Mutating a minibinder against translation initiation factor IF-3

The target is translation initiation factor IF-3 from Katanobacteria, a protein that helps bacterial ribosomes begin protein synthesis. The site spans helices, strands and loops, with hydrophobic side chains bordered by mostly positive charges.

Target sequence: MIIHRRYNVNHFIKAPEVRLVGEGRNELISTGKALAEAQALGLDLVEVSSNTNPPVCKLIEYKKFLYQQKQKEQKGKVPSTEQKEFRIRPSIGSGDFQVRINRARQFLLKKNPVKITVQFVGREITHVDIGKQKIVEFTKSLADIGHPEGEPNFEPKNKAIWLIIKPN

Starting binder, a helical design of 82 residues: WDEIEDIVFELLEVAEDLDKQGKTYEDLSEKEKEEVGRKGKRLLELAGDDIEDIYKGMLLLTEKSSLMMEFVNEVYERYLSQ

Computed backbone of the complex, before any changes:
């Protein structure tokens, strides 16, 4: 099994020159000189971008660099979220509506966003106010664990309005 | 009500397309204006006394966008009000 190195460090950097960045620096420097500076400081020369020529590198302890990258990935990416859509009509009965609210609560408790969609069919186009009121009631019933993403959106092709509720 | 529903949402699709482009009714081609007019006149013919409730519904659906509401108001003034 070949071990995959996530980032090139020190002598694994094969380019003859690197762009050294960080701590107010942004300069083109020979790889050998950059390596010497890393050794003198007790740090590693880490290739942070291989997409560029010359590669962009940083003087930093490799384990510290990995820790910082792991934190950026967690902040910028939510692990495996699944958005659940709840579709209703303006005329939905109170019992069925409460069932939908209870199910949405379970998704929000698991930190999954939910989408509430009201679809209008036929004469229901004269009852848009009731449909909007259902979205308000849905949001209020879940306000302890979630918050709406802005105002309801209208989608003419689907004959519907919808709102995303994000977990707190 | 099926045909009324279709016409209403077809008109609202036009409103959405204009909103995406930052355009108004006046930016439509003459062919597009003729088609909007045909849909508006047919809607009034089918809806009769319900036209005011349908108009209010269209305003409520488009209230987030001033451009879409402006289009709905233009169609109402030109074709749906007596």
């Amino acid at each position: 099994m070949i071990i995959h190195r996530r980032y090139n460090v020190n002598h694994f950097i094969k380019a003859p020159e690197v762009r050294l960045v960080g701590e107010g620096r942004n300069e083109l420097i020979s790889t050998g000189k950059a390596l010497a500076e890393a050794q003198a400081l007790g740090l590693d020369l880490v290739e942070v971008s291989s997409n560029t020529n010359p590669p962009v590198c940083k003087l930093i302890e490799y384990k510290k660099f990995l820790y910082q990258q792991k934190q950026k990935e967690q902040k910028g990416k939510v692990p495996s979220t699944e958005q659940k859509e709840f579709r209703i009509r303006p005329s939905i009965g109170s019992g069925d509506f409460q069932v939908r609210i209870n199910r949405a609560r379970q998704f929000l408790l698991k930190k999954n966003p939910v989408k509430i969609t009201v679809q209008f069919v036929g004469r229901e186009i004269t009852h848009v106010d009731i449909g909007k009121q259902k979205i308000v009631e849905f949001t209020k019933s879940l306000a302890d664990i979630g918050h709406p993403e802005g105002e309801p959106n209208f989608e003419p092709k689907n004959k519907a309005i919808w709102l995303i509720i994000k977990p707190n | 009500w099926d045909e009324i529903e279709d016409i209403v949402f077809e008109l609202l699709e036009v409103a959405e397309d204009l909103d995406k482009q930052g355009k108004t009714y006046e930016d439509l081609s003459e062919k597009e204006k003729e088609e909007v007019g045909r849909k508006g006149k047919r809607l009034l013919e089918l809806a009769g006394d319900d036209i005011e409730d349908i108009y209010k519904g269209m305003l409520l659906l488009t209230e987030k966008s001033s451009l879409m509401m402006e289009f709905v108001n233009e169609v109402y003034e030109r074709y749906l009000s007596q």

All structures and binding outcomes here are computed, and none has been checked by experiment. Residues numbered above 100 belong to the target, and the others belong to the binder unless stated otherwise. Each variant is built on and compared with the reference, the best design so far. Its mutations carry forward only if it becomes the new reference.

What does E5->A/F9->Y/D50->N do to the starting design? Predicted affinity is much lower, and the binder cannot be placed with confidence. In the reference, E5 and D50 form salt bridges with K159 and R123, while F9 lies against I125, F154, P156 and K159. Losing both charges could be costly, as could adding a hydroxyl among hydrophobic groups, but these effects cannot be separated.

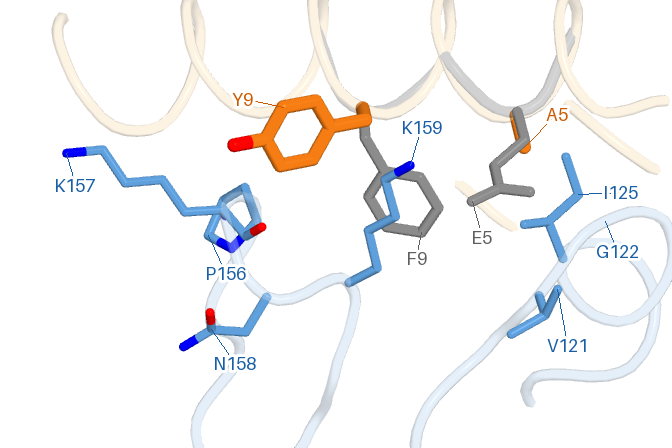
F9->Y and E5->A are overlaid on the reference pose near G122, I125 and K159, with old side chains gray, new ones orange and target residues blue. The close-ups each come from a single predicted structure, whose polar contacts are dashed; a bond that most other predictions lack is treated as absent in the text.

How does L60->P/L61->M/E63->N fare? It brings a large predicted loss, with no reliable bound model. L60 normally meets V128 and D129 and hydrogen-bonds to K132 through its backbone, L61 touches F120, V128 and F154, and E63 pairs with K132. Proline may distort the binder's third helix just as asparagine removes the neighboring charge.

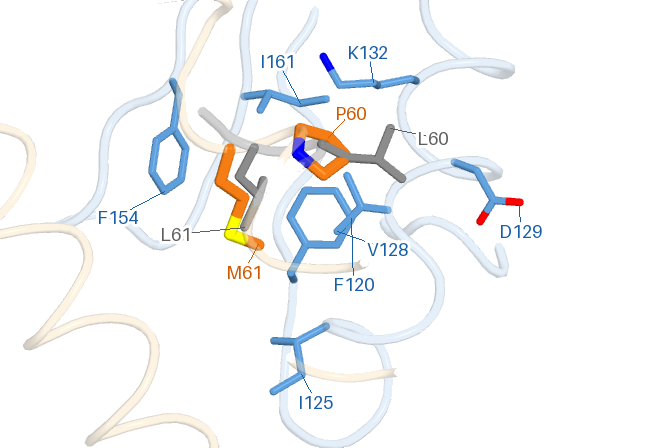
L61->M and L60->P are laid onto the reference pose beside F120, V128, K132 and F154.

What happens with I4->L/F9->Q/D53->H? This variant is predicted to bind far worse, and its placement is uncertain. I4 only grazes I125, and D53 rests against T126. Exchanging the well-surrounded F9 ring for a polar amide is a plausible cause, though it is not tested alone.

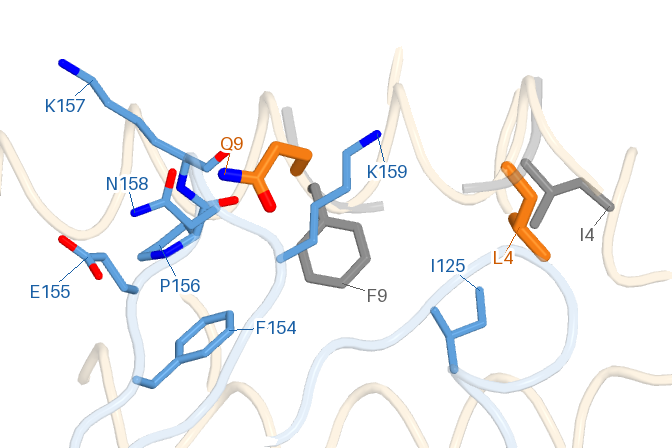
F9->Q and I4->L appear on the reference pose with I125, F154, P156 and K159.

What comes of E16->Y/G22->N/T62->V? Predicted affinity is higher, and this becomes the reference. Y16, in the first helix, keeps the contact with P156, and aromatic rings often stack well on proline. V62, in the third helix, settles against F154, which threonine only brushed. The loop position 22 has no lasting target contact before or after. Better nonpolar packing probably helps, but no single mutation can take the credit.

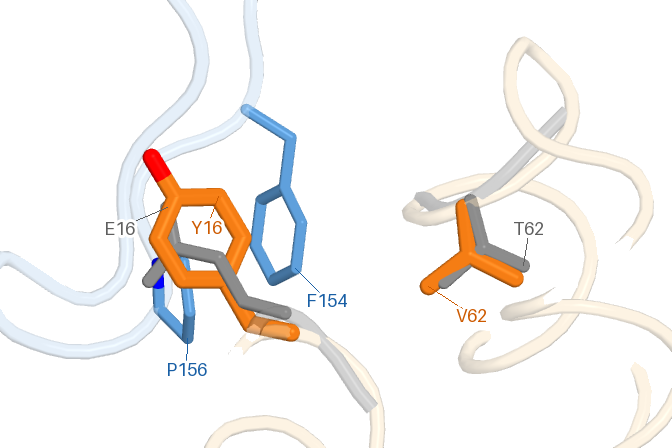
E16->Y and T62->V are shown with F154 and P156.

Does E5->N/S66->P change the picture? The pair is predicted to be beneficial and joins the reference. N5 trades the salt bridge with K159 for a hydrogen bond, keeps the bond to the G122 backbone and adds one to the F120 backbone. An amide can both donate and accept hydrogen bonds, which may suit this stretch of exposed main chain. Position 66, in the fourth helix, makes no steady contact, so any contribution from proline is presumably indirect.

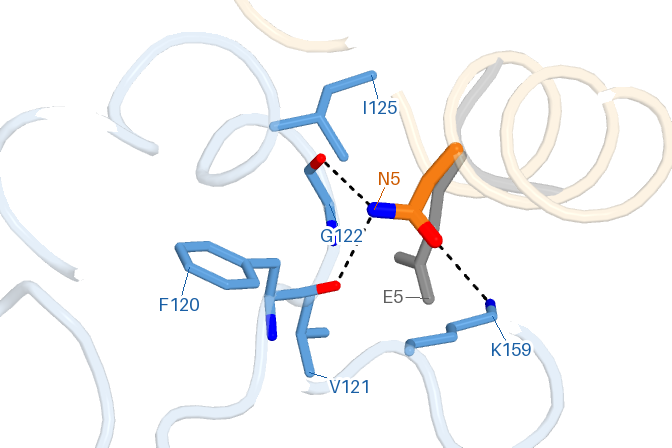
E5->N is shown near F120, G122 and K159, with the old binder laid onto the new pose.

What is the effect of Q21->Y/G57->V? It is predicted to be strongly deleterious, and no dependable pose emerges. Q21 has no regular target partner, whereas G57 in the third helix lies just within reach of I125 and V128. A branched side chain may not fit where glycine lets the helix approach so closely.

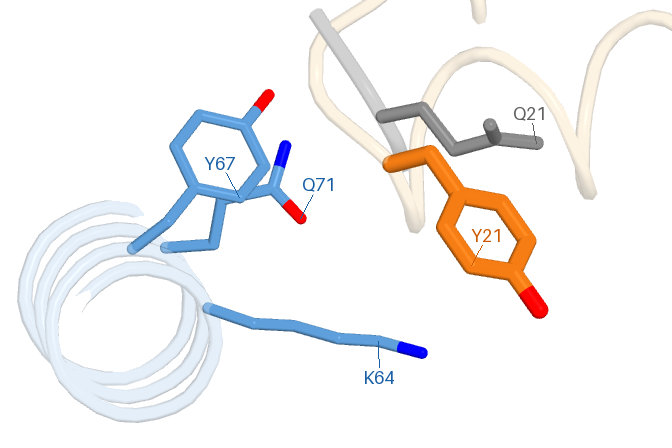
Q21->Y is placed on the reference pose near the target's K64, Y67 and Q71.

And E13->D/G57->M? Predicted affinity is far lower. D13 gains a salt bridge with K157 but leaves P156, and M57 presses against I125, T126 and V128. The binder shifts, picking up contacts with the target's K63 and K70 while losing those of N5 with V121, D50 with R123 and D53 with T126. The methionine may be prying the third helix out of position.

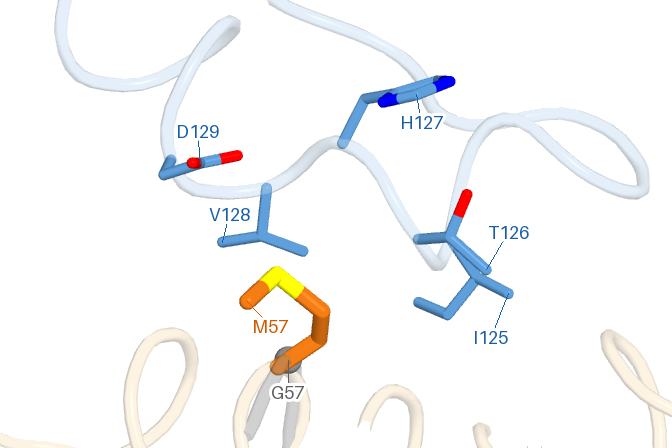
G57->M is seen beside I125, T126 and V128, with the old binder superposed on the new pose.

How does E13->D/Y16->R compare? It is predicted to bind worse. Both positions still touch P156, and in a shifted pose D13 pairs with K157 and R16 with E155. Salt bridges at a protein's surface compete with water, so these may not repay the loss of the tyrosine ring.

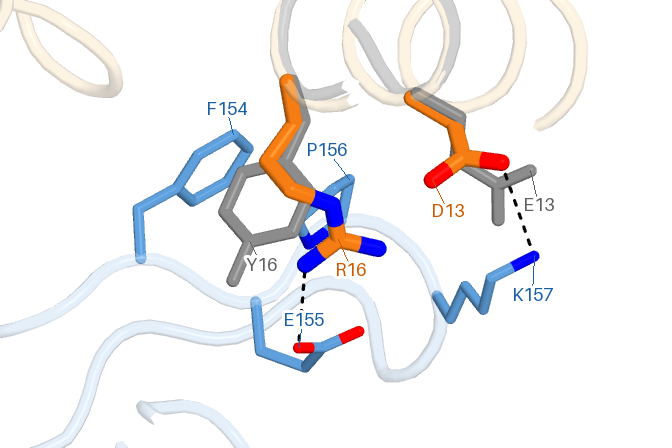
Y16->R and E13->D are drawn with E155, P156 and K157, the old binder overlaid on the new pose.

What follows from N5->I/Y16->Q/D53->P? The result is a predicted loss. I5 lies against F120, V121, G122, I125 and K159 but cannot make the amide's hydrogen bonds. Q16 bonds to the F154 backbone and P53 still meets T126, yet the binder moves, separating D50 from R123 and I54 from I125. Missing hydrogen bonds, the missing ring and a proline within a helix could all contribute.

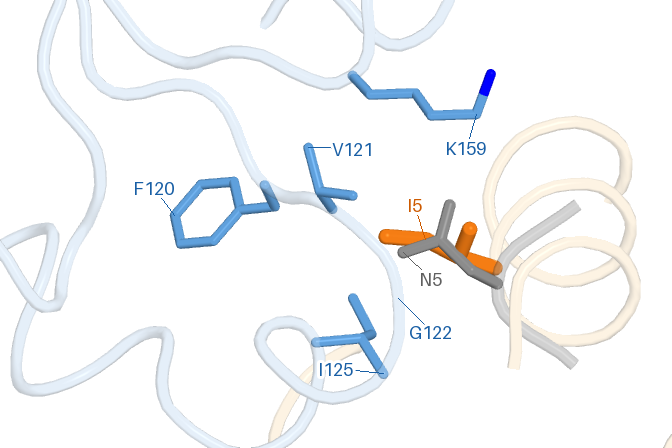
N5->I is shown among F120, V121, G122, I125 and K159.

What about F9->L/L12->M? A large loss is predicted, with no trustworthy placement. In the reference, F9 reaches F120, I125, F154, P156 and K159, and L12 adjoins F154 one helical turn away. Both replacements are hydrophobic, which suggests that size and shape matter here as well.

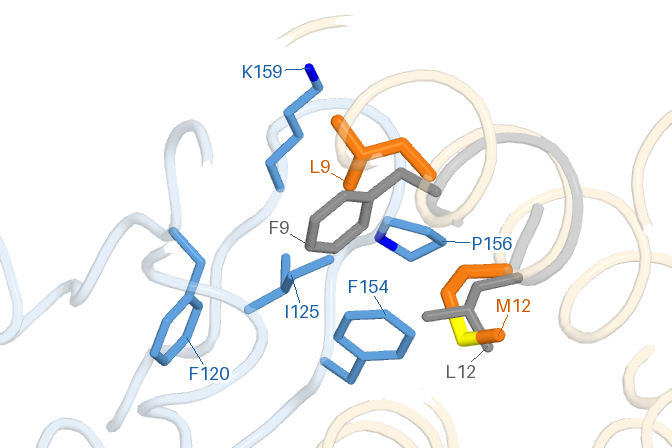
F9->L and L12->M are set on the reference pose near F120, I125 and F154.

How does the design respond to L12->R/L60->R? The mutations are predicted to be very harmful, leaving the bound arrangement unresolved. The leucines cover F154 and V128, respectively. Although D129 offers a possible partner near position 60, long charged side chains probably suit these nonpolar surfaces poorly.

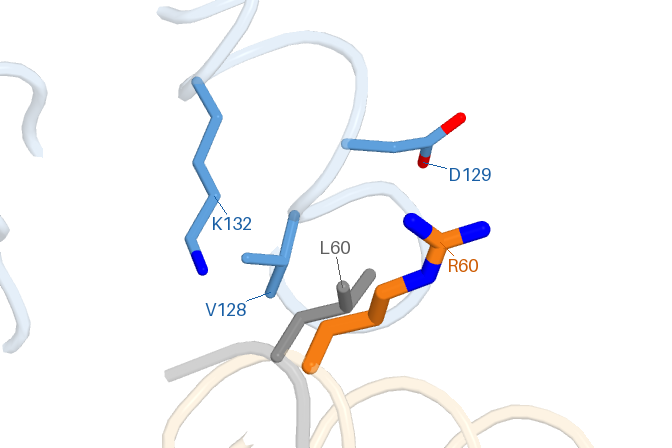
L60->R is shown with V128, D129 and K132.

What does G57->F/L60->A/L61->Q yield? Predicted affinity is much lower, again without a convincing pose. The third helix gains bulk beside I125, loses most of the side chain that met V128 and D129, and turns polar opposite F120 and F154. Any of these could spoil the fit.

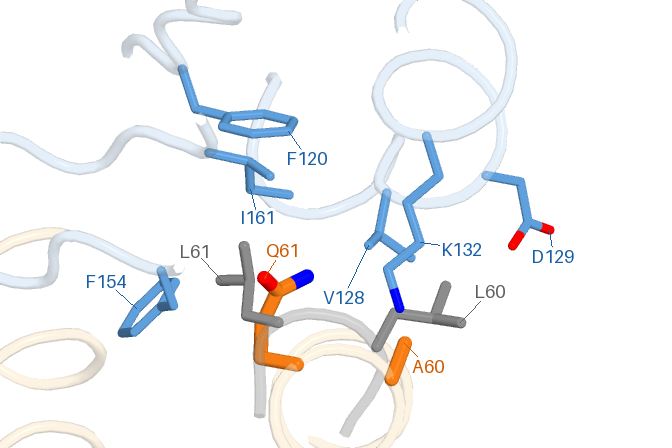
L61->Q and L60->A appear beside F120, V128, D129 and F154.

Where does W1->V/N5->F/E63->Q lead? It leads to a large predicted loss. W1 spans G122, R123, I125 and T126, whereas V1 reaches only R123. F5 gives up the amide's hydrogen bonds, and Q63 holds K132 by a hydrogen bond in place of a salt bridge. The shifted binder gains contacts, including with the target's R6 and N153, but D6 parts from K159 and I54 from I125. The additions apparently fail to make up the difference.

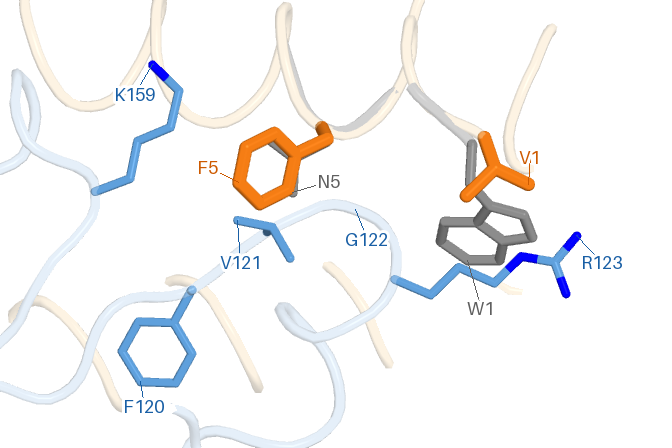
N5->F and W1->V are shown near F120, G122, R123 and K159, with the old binder on the new pose.

What is the outcome of N5->R/Q21->D? The variant is predicted to bind far worse. R5 stays against V121 and G122 without the former hydrogen bonds, and D21 finds no steady partner. New bonds form to the target's K63 and K70, but D6 loses K159 and I54 loses I125. A positive charge next to K159 may add to the cost of removing the amide.

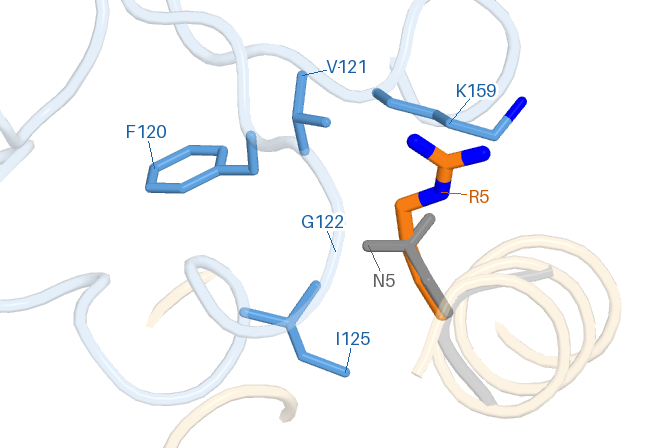
N5->R is drawn with V121, G122, I125 and K159, the old binder aligned to the new pose.

Does Y16->W/Q21->A/L60->I make a difference? It is predicted to be strongly deleterious. W16 still meets P156, and A21 has no stable contact. I60 touches V128, D129 and K132 but lacks the backbone hydrogen bond to K132, and N5 slips off V121. These modest changes do not readily explain so large a drop.

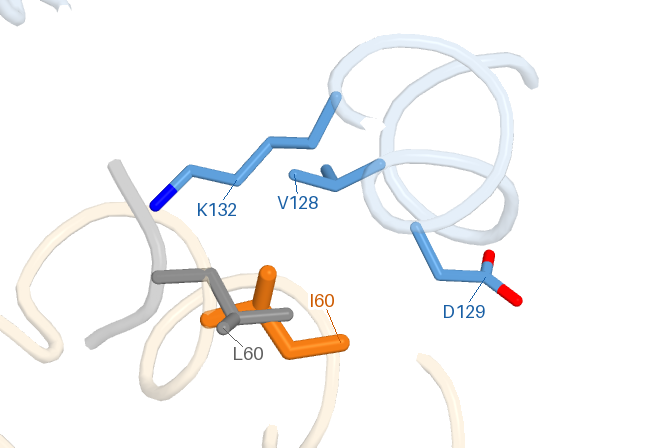
L60->I is seen against V128, D129 and K132.

How does N5->F/Y16->S turn out? Predicted affinity is lower. F5 exchanges hydrogen bonds for packing, and the small S16 remains beside P156. As the pose shifts, L12 reaches P156 and K64 bonds to N153, while D6 loses its salt bridge with K159. That bridge also breaks in the earlier F5 variant, hinting that the ring disturbs the lysine.

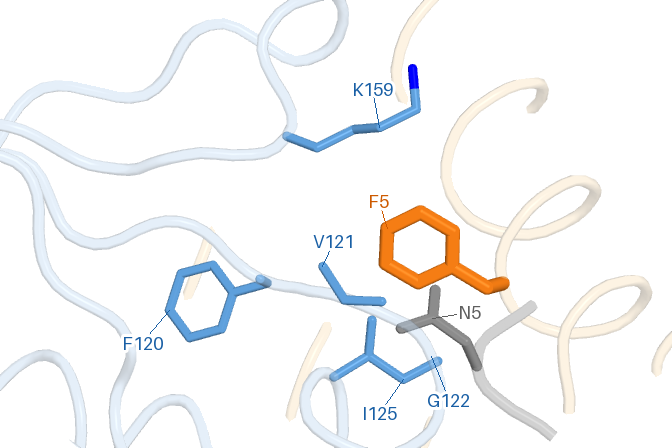
N5->F is displayed among F120, V121, G122, I125 and K159.

What does N5->S/Y16->Q/D19->A bring? The combination is predicted to be harmful. S5 keeps a hydrogen bond to K159 but none to the F120 or G122 backbone, perhaps because it is too short. Q16 again bonds to the F154 backbone and touches P156, and position 19 has no persistent contact either way. The loss could come from either position 5 or 16, or both.

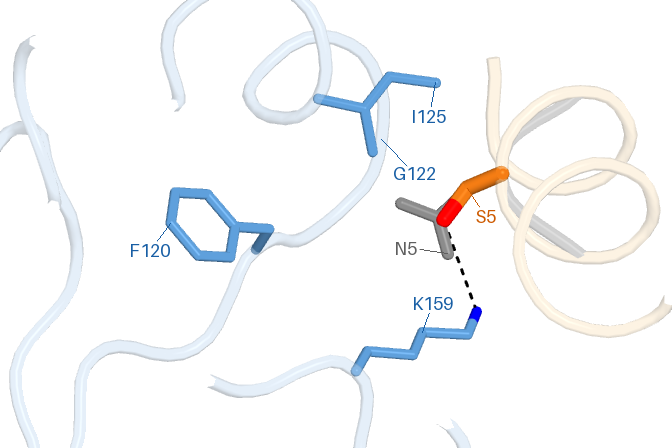
N5->S is shown near F120, G122 and K159, with the old binder fitted onto the new pose.

What results from W1->Y/D6->Q/G57->Y? Predicted affinity is far lower, and the model offers no secure placement. The mutations shrink the ring that covers G122, R123, I125 and T126, remove a charge paired with K159 and put bulk at position 57. Crowding there would fit the other G57 variants, though each also carries other changes.

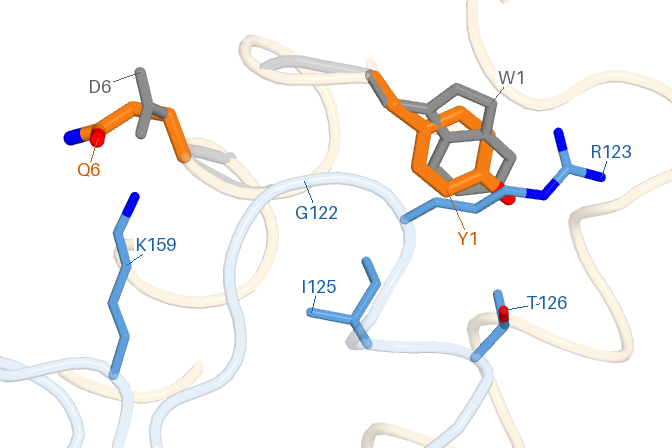
W1->Y and D6->Q are overlaid on the reference pose by R123, I125, T126 and K159.

The best design overall carries E5->N/E16->Y/G22->N/T62->V/S66->P. It is predicted to bind far better than the start, and its interface is modelled with confidence.

Final sequence: WDEINDIVFELLEVAYDLDKQNKTYEDLSEKEKEEVGRKGKRLLELAGDDIEDIYKGMLLLVEKSPLMMEFVNEVYERYLSQ

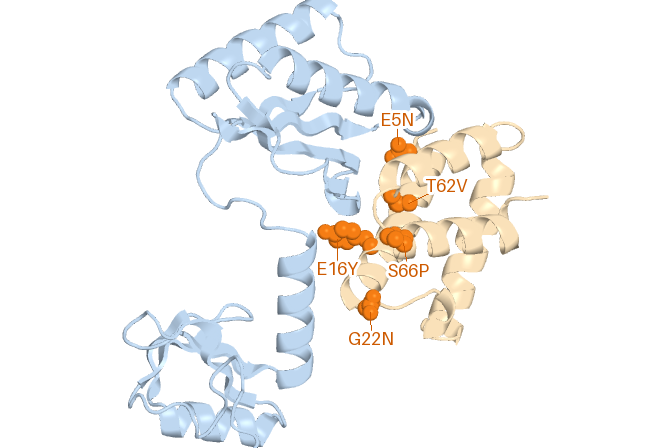
The whole final complex shows the target in pale blue, the binder in pale orange and the side chains that differ from the start as orange spheres.

What, then, does this target want from a binder? The predictions favor a closely fitted hydrophobic center over F120, I125, V128 and F154, supplied by phenylalanine at binder position 9, leucines at 12, 60 and 61, and valine at 62. At its edges they favor tryptophan at 1, tyrosine at 16 against P156, and asparagine at 5 to hydrogen-bond with the target backbone and K159. Acidic side chains at 6, 50 and 63 complement K159, R123 and K132, while lysine at 64 pairs with E151.

The predictions disfavor replacing glycine at 57 with bulkier residues, proline within the third helix, polar or charged groups in the hydrophobic center, and giving up the amide at 5. Extra contacts or salt bridges count for little when established ones are lost or the pose shifts. Because every variant combines mutations, each of these preferences is an inference from the overall pattern.